# Antibody variants against sporulation initiation phosphotransferase F

Our target was sporulation initiation phosphotransferase F from Nitrososphaeria: MSSSSDKSIIIVDDEIELADLFKEFLKKEGFNAISFTDPIMALEYFRETSGKHSLIITDMRMPDINGIDLAKNIREINNEIKIFLMTAFDAKDLKDHENFKIARIDRIIQKPIRFPDLREMINDAWKK

We began with this antibody Fv, its heavy and light chains each numbered sequentially: VH: EVQLVESGGGLVQPGGSLRLSCAASGFTFSRKNMNWVRQAPGKGLEWVGQILNKDFGSTTHYAESVKGRFTISRDDSKNSLYLQMNSLKTEDTAVYYCARGFSSLYIISYWGQGTTVTVSS VL: DIVMTQTPLSLSVTPGQPASISCKSSQSSLHDGDNTFYNWVLQKPGQSPQRLIYEYSIRASGVPDRFSGSGSGTDFTLKISRVEAEDVGVYYCMQSSETMTFGQGTKLEIK

Structure prediction before any mutation:
């Protein structure tokens, strides 16, 4: 059972000032938000907390494990969580990634990011 | 620690050329959008242009006042940003700041100390 | 091109009193997909500019909570709830997108 007070979001972006800025924006919009700069740490945290979160927003390009591979690992744990992928790449090029189908990305967010658009995408995802 | 150190400023005659450099450290330079901003003596801030990170093909954008005369480039292997200034005018006299943006937002976050360009006969 | 208009251009404030600076962009409309941000920058005397507020209201790291921003569309405001001596300088609003434009600046002084 979820409610508006349980709108919990994980942000994964290796650029710390940007991750903090997204987190602060989401908090001002009334969401519970936690950010990670290390996708491996985010995955470890998610394994312990998977039922407490309803959305993951991840950057595509990160050291060690990219956003599509992170999403694939999340799907091995939780098939129901919403996953948004932020990328500069064309959606067509992402579909050629070997793990793209398994990742089941719910929304591709084309960079550069605009906060009103992010707000709208999140709200649309949670109407369902 | 983010550091941006500009160099290459000096005195140049109208019609001349000058190349500014900005040495960056303390962050992954290739992933950041970079900017030049200038400030004429006793005046406010004026944006000169930007160069996007390599994920956006290092695309450049310029203020109308410098378009066709100034060229922004970057060398990610040297963590360096450049401003080539040609056909300089007395109106180009200013302190020039190197400024770092974010990878995925059009926002300036960090500023260098500036380098002074004086265009006079 | 876009003009950013700040009011007032100069402000003299008794320590501990509030201050307010308004900014208006000449950009006449915003649509979905517009990548424009509205920000505040501070330049203290003898220093380089420094980040202050992003996207109307988000304080940059290290900015005290006495600074707040508000606004929507092309109109936005910076407020300082209790001005301190270290707050002197010139405050610039700006819009940022593929191109960027600063306001004229507002000089804040302590009287």
């Amino acid at each position: 059972m979820s409610s508006s007070s349980d709108k919990s979001i994980i942000i994964v972006d290796d650029e710390i000032e940007l991750a903090d800025l997204f987190k602060e924006f989401l908090k001002k919009e009334g969401f519970n938000a936690i950010s990670f700069t290390d996708p491996i740490m985010a995955l470890e945290y998610f394994r312990e907390t998977s039922g407490k979160h309803s959305l993951i927003i991840t950057d595509m390009r990160m050291p060690d494990i990219n956003g599509i591979d992170l999403a694939k690992n999340i799907r091995e744990i939780n098939n129901e969580i919403k996953i948004f992928l932020m990328t500069a790449f064309d959606a067509k090029d992402l579909k050629d990634h070997e793990n793209f189908k398994i990742a089941r990305i719910d929304r591709i967010i084309q960079k550069p990011i605009r906060f009103p658009d992010l707000r709208e995408m999140i709200n649309d995802a949670w109407k369902k | 620690e983010v550091q941006l150190v500009e160099s290459g400023g000096g005195l140049v005659q109208p019609g001349g050329s000058l190349r500014l450099s900005c040495a960056a450290s303390g962050f992954t330079f290739s992933r950041k959008n970079m900017n030049w901003v200038r400030q004429a003596p006793g005046k406010g801030l004026e944006w000169v242009g930007q160069i996007l990170n390599k994920d956006f093909g290092s695309t450049t954008h310029y203020a109308e006042s410098v378009k066709g005369r100034f060229t922004i480039s970057r060398d990610d292997s040297k963590n360096s940003l450049y401003l080539q200034m040609n056909s300089l005018k007395t109106e180009d006299t200013a302190v020039y700041y190197c400024a770092r943006g974010f990878s995925s937002l059009y926002i300036i976050s960090y500023w260098g100390q500036g380098t002074t360009v004086t265009v006079s006969s | 091109d876009i003009v950013m208009t700040q009011t007032p251009l100069s402000l003299s404030v008794t320590p501990g009193q509030p201050a307010s600076i308004s900014c208006k962009s000449s950009q006449s409309s915003l649509h979905d997909g517009d990548n424009t941000f509205y920000n505040w920058v501070l330049q203290k005397p003898g220093q380089s500019p420094q980040r202050l507020i992003y996207e109307y209201s988000i304080r940059a790291s290290g900015v005290p909570d006495r600074f707040s921003g508000s606004g929507s569309g092309t109109d936005f405001t910076l407020k300082i709830s209790r001005v301190e001596a270290e707050d002197v300088g010139v405050y610039y609003c700006m819009q940022s997108s593929e191109t960027m434009t600063f306001g004229q600046g507002t000089k804040l002084e302590i009287k």

Every structure and binding effect here was predicted by computation, and none was measured.

## Step 1. Heavy Ser103

If tested, arginine in place of heavy Ser103 was expected to come out far behind the starting design. This CDR-H3 serine had hydrogen-bonded to target Glu15 through both backbone and side chain. Arginine might seem a natural partner for glutamate, but it could not be placed reliably, perhaps for lack of room. Serine stayed.

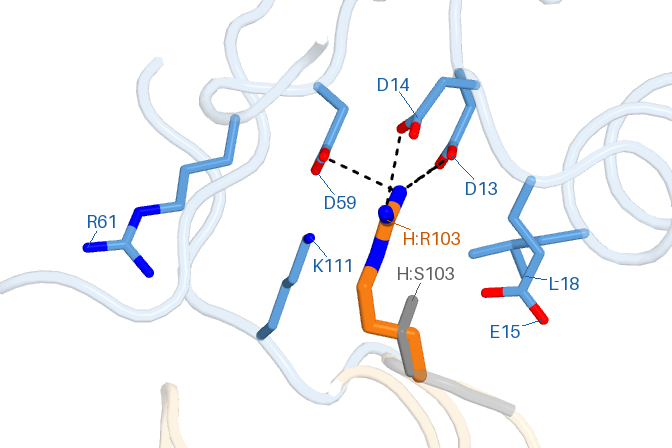
Arginine in place of heavy Ser103 near target Asp14, Glu15 and Asp59, with the old side chain gray, the new one orange and target residues blue. In every panel, a dashed line is a polar contact in that particular model; the text follows the consensus of the predictions, so the two can differ.

## Step 2. Heavy Leu105

Binding was evaluated for valine in place of heavy Leu105, and the prediction was that it helped. From CDR-H3, leucine had touched a hydrophobic patch of target Leu18, Leu21, Ile113 and Phe115. Valine reached only Leu18 and Ile113, so the contacts alone did not explain the gain. It entered the working design, our best so far.

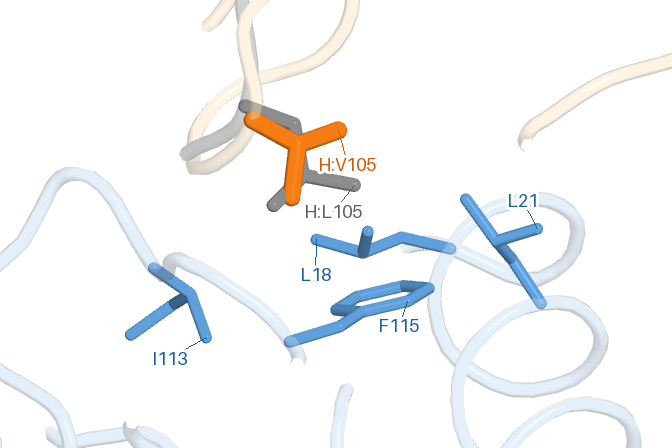
Valine in place of heavy Leu105, with target Leu18, Leu21, Ile113 and Phe115.

## Step 3. Heavy Lys32

For arginine in place of heavy Lys32, the computed change in binding was essentially nil. In CDR-H1, both residues lay against target Glu15 and formed a salt bridge with it. Arginine also paired with target Glu17, but an extra ion pair need not repay the cost of shedding water. We continued with lysine.

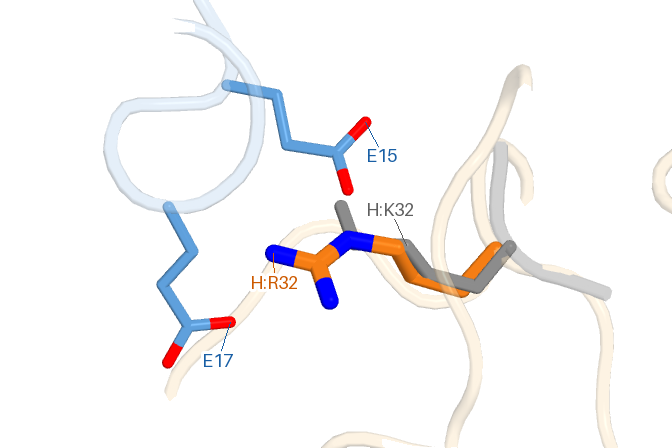
Arginine in place of heavy Lys32, with target Glu15 and Glu17.

## Step 4. Light Phe37

Next came tyrosine in place of light Phe37, predicted to bind more strongly than the working design. The CDR-L1 ring still rested on target Phe115, while its new hydroxyl hydrogen-bonded to the backbone of target Ile113. Heavy Phe102 also gained contact with target Leu21, and heavy Val105 with target Phe115. Adding a bond without sacrificing packing probably explained the benefit, and tyrosine was carried forward.

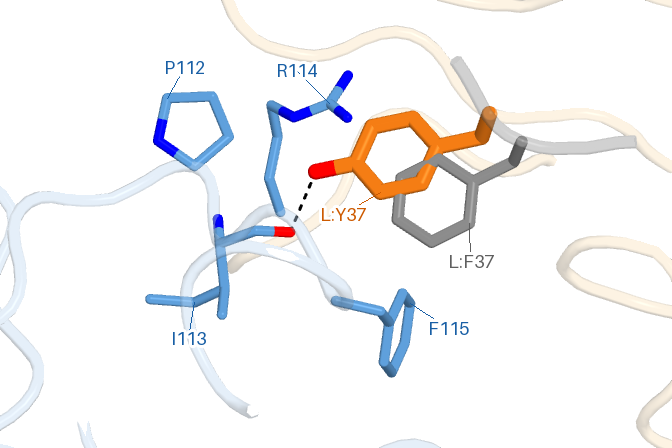
Tyrosine in place of light Phe37, with target Ile113 and Phe115.

## Step 5. Heavy Ser104

Threonine in place of heavy Ser104 was expected to fall far behind the working design. This CDR-H3 serine had touched target Lys111 and hydrogen-bonded to it, while pairing backbone to backbone with target Ile113. Threonine kept the backbone bond and added packing against target Leu18 and Ile113, but lost the bond to Lys111, whose positive charge now lay near heavy Arg31. The extra methyl may have upset a close polar fit, and we kept serine.

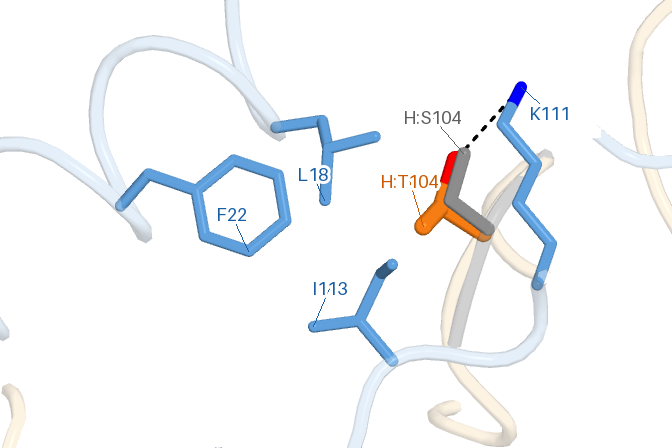
Threonine in place of heavy Ser104, with target Leu18, Lys111 and Ile113.

## Step 6. Heavy Arg31

We evaluated tryptophan in place of heavy Arg31, which hurt predicted binding. The CDR-H1 arginine had formed a salt bridge with target Asp14 and a hydrogen bond to the backbone of target Arg61. Tryptophan lay across target Asp14, Arg61, Met62 and Pro63 with neither bond, and heavy Arg100 and Tyr110 lost their polar links to target Glu17. Broader packing apparently could not compensate, so arginine remained.

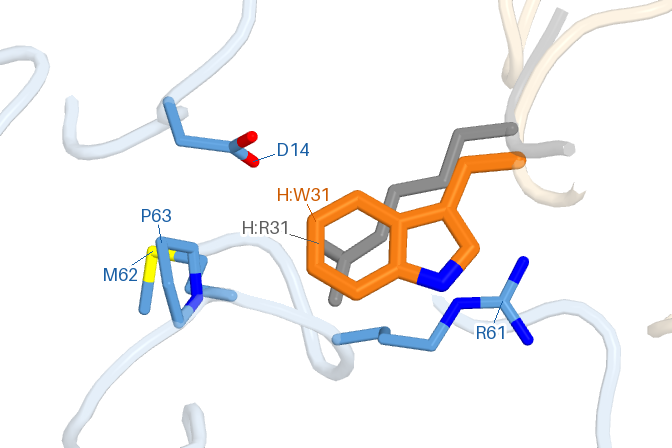
Tryptophan in place of heavy Arg31, with target Asp14, Arg61, Met62 and Pro63.

## Step 7. Heavy Ser104

For isoleucine in place of heavy Ser104, the modelled change in binding was a large decrease. Isoleucine met target Leu18 and Met86, but gave up serine's hydrogen bonds to target Lys111 and Ile113. As with threonine, hydrophobic contact seemed a poor trade for a small polar fit, and the substitution was dropped.

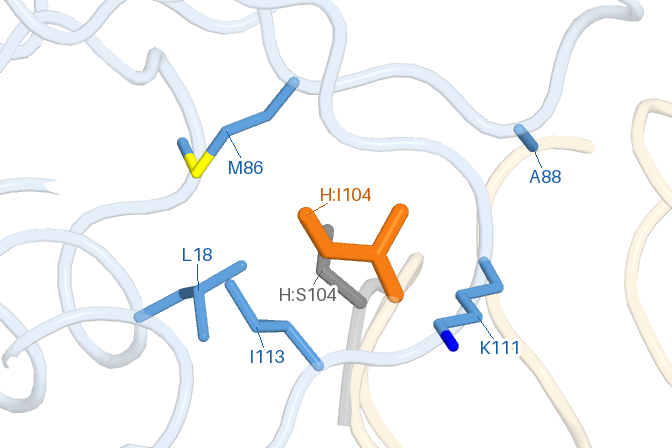
Isoleucine in place of heavy Ser104, with target Leu18, Met86, Lys111 and Ile113.

## Step 8. Heavy Phe102

With threonine in place of heavy Phe102, the antibody was predicted to bind far more weakly than the working design. The CDR-H3 ring had spanned target Glu15, Glu17, Leu18 and Leu21, whereas threonine reached only Leu18. Although heavy Ser109 picked up target Glu17, other contacts vanished, including the bond between heavy Ser104 and target Lys111. The ring probably supported the surrounding interface, and it stayed.

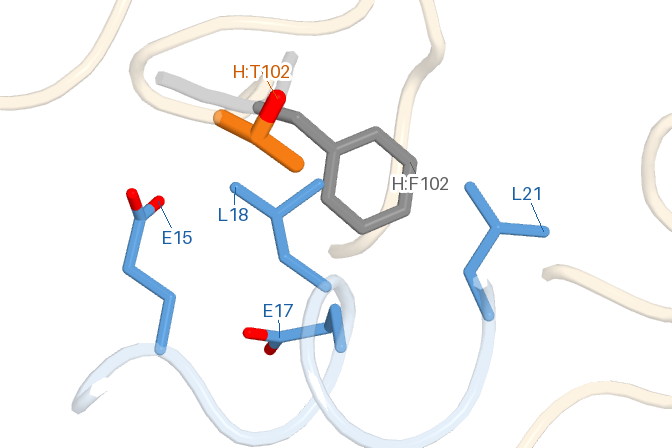
Threonine in place of heavy Phe102, with target Glu15, Glu17, Leu18 and Leu21.

## Step 9. Light Tyr54

If tested, tryptophan in place of light Tyr54 was expected to come out about level with the working design. Either ring at this framework position leaned on target Leu21, though with tryptophan present, heavy Phe102 lost touch with that leucine. The larger ring found no new partner, and tyrosine was retained.

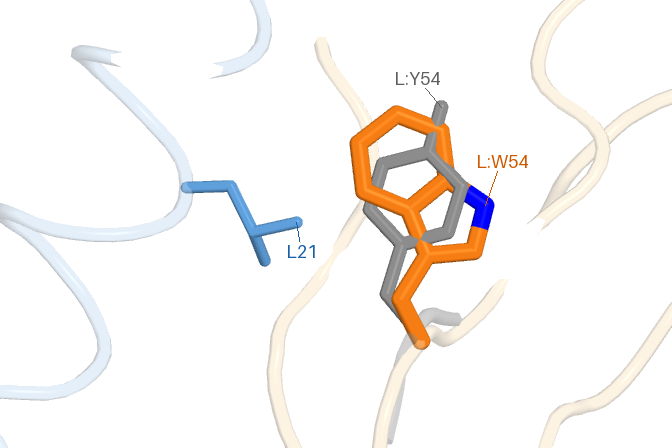
Tryptophan in place of light Tyr54, with target Leu21.

## Step 10. Heavy Phe102

Binding was computed for tyrosine in place of heavy Phe102, which hurt it badly. Tyrosine touched the same target residues as phenylalanine. Elsewhere, however, heavy Val105 and light Tyr37 both came away from target Phe115, and heavy Arg31 stopped packing against target Arg61. Accommodating the hydroxyl may have disturbed the wider fit, so we kept phenylalanine.

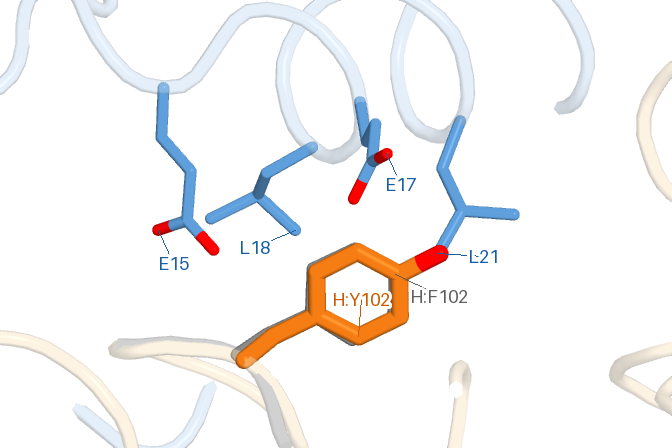
Tyrosine in place of heavy Phe102, with target Glu15, Glu17, Leu18 and Leu21.

## Step 11. Heavy Asp55

Tyrosine in place of heavy Asp55 brought a large decrease in predicted binding. In CDR-H2, aspartate had sat against target Arg61 in a salt bridge. Tyrosine preserved only the packing, and heavy Arg31 lost its own packing there. The missing negative charge was the likely cause, and aspartate stayed.

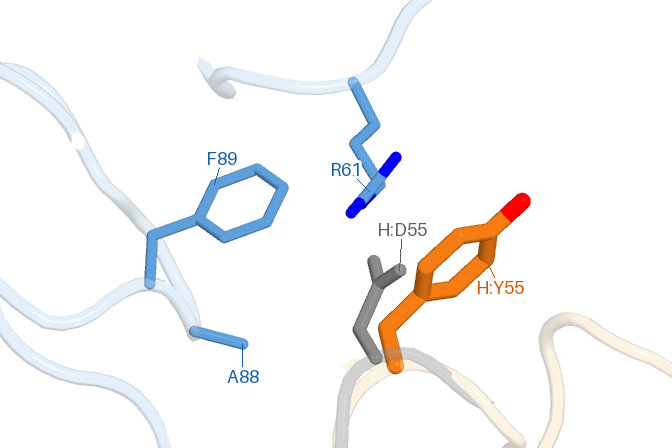
Tyrosine in place of heavy Asp55, with target Arg61, Ala88 and Phe89.

## Step 12. Heavy Ser104

We then evaluated arginine in place of heavy Ser104, predicted to bind far more weakly than the working design. Arginine kept the backbone bond to target Ile113, touched target Met86 and formed a salt bridge with target Asp59. But the bond to target Lys111 disappeared, the antibody shifted, and some packing on target Arg61 and Phe115 was lost. Like threonine and isoleucine, arginine seemed too bulky and was set aside.

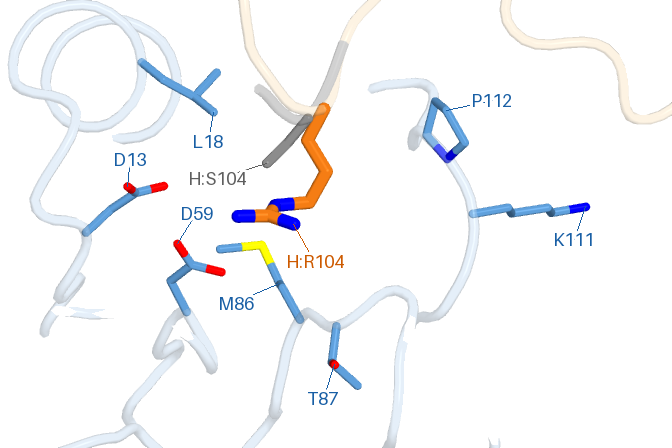
Arginine in place of heavy Ser104, with target Asp59, Met86 and Lys111.

## Step 13. Heavy Lys32 and light Ser97

Arginine in place of heavy Lys32, together with glycine in place of light Ser97, was expected to come out ahead of the working design. Lysine by now merely touched target Glu15, and arginine added a salt bridge, although heavy Tyr110 lost its hold on target Glu17. In CDR-L3, neither serine nor glycine made lasting contact with the target. Recall that arginine alone had been neutral in an earlier design, and glycine was never tried alone, so neither could take the credit. Both were carried forward.

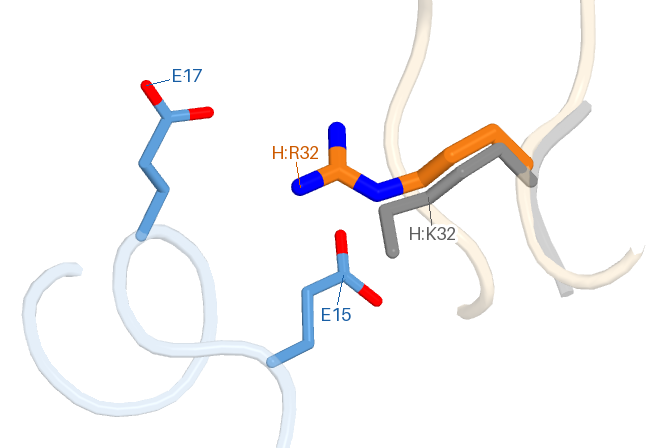
Arginine in place of heavy Lys32, with target Glu15 and Glu17.

## Step 14. Heavy Phe56

Binding was modelled for asparagine in place of heavy Phe56, which weakened it. The CDR-H2 ring had covered target Ala88, Lys111 and Pro112, while asparagine only grazed Ala88. The smaller, polar side chain presumably left that surface exposed, and phenylalanine remained.

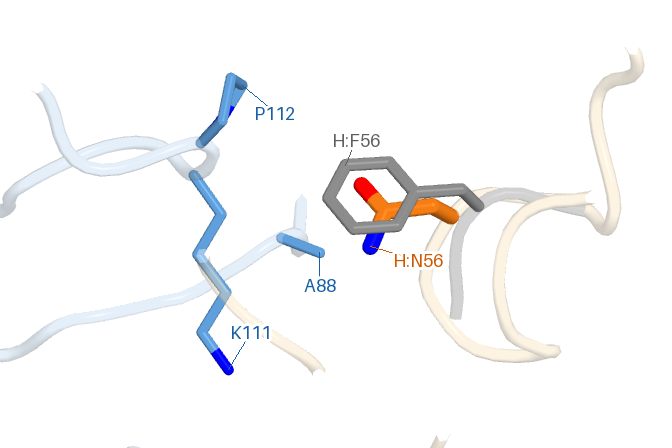
Asparagine in place of heavy Phe56, with target Ala88, Lys111 and Pro112.

## Step 15. Heavy Asp55

For arginine in place of heavy Asp55, the predicted change in binding was a steep decrease. Contact with target Arg61 persisted, but the salt bridge became a meeting of positive charges. A hydrogen bond gained between the backbone of light Asp34 and target Arg114 did not make up for it. Together with the tyrosine result, this suggested a need for negative charge, and aspartate was kept.

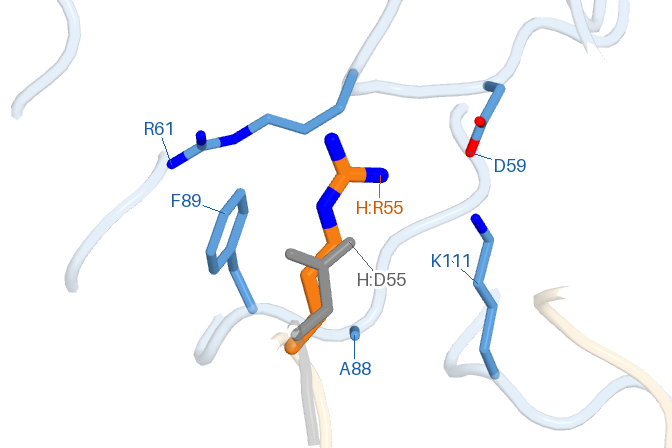
Arginine in place of heavy Asp55, with target Asp59, Arg61 and Lys111.

## What the predictions favored

The best design came from step 13, carried heavy Arg32 and Val105 with light Tyr37 and Gly97, and was predicted to bind far better than the start: VH: EVQLVESGGGLVQPGGSLRLSCAASGFTFSRRNMNWVRQAPGKGLEWVGQILNKDFGSTTHYAESVKGRFTISRDDSKNSLYLQMNSLKTEDTAVYYCARGFSSVYIISYWGQGTTVTVSS VL: DIVMTQTPLSLSVTPGQPASISCKSSQSSLHDGDNTYYNWVLQKPGQSPQRLIYEYSIRASGVPDRFSGSGSGTDFTLKISRVEAEDVGVYYCMQSGETMTFGQGTKLEIK

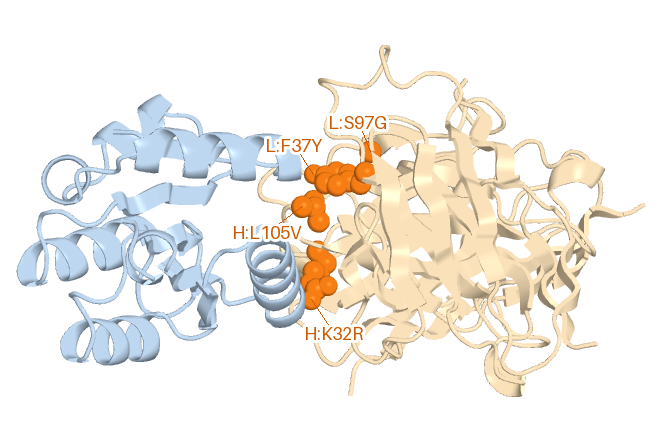
The whole final complex, with the target pale blue, the antibody pale orange and side chains that differ from the start as orange spheres.

So what did this target want? In CDR-H3, the predictions favored a close fit: phenylalanine at heavy 102 over target Leu18 and Leu21, and a compact valine at heavy 105 against target Leu18, Ile113 and Phe115. Between them, they favored small, hydrogen-bonding serines at heavy 103 and 104, facing target Glu15 and Lys111.

Around that loop, they favored complementary charges, with heavy Arg31 meeting target Asp14 and Asp59, a basic residue at heavy 32 meeting target Glu15, and heavy Asp55 meeting target Arg61. Aromatic rings suited heavy 56, beside target Pro112, and light 37, where tyrosine could also bond to the target backbone.

They argued against enlarging either heavy serine, removing the charge at heavy 31 or 55, trading either heavy phenylalanine for a small polar residue, or adding a hydroxyl at heavy 102. Extra packing was not favored when it cost an existing hydrogen bond or salt bridge.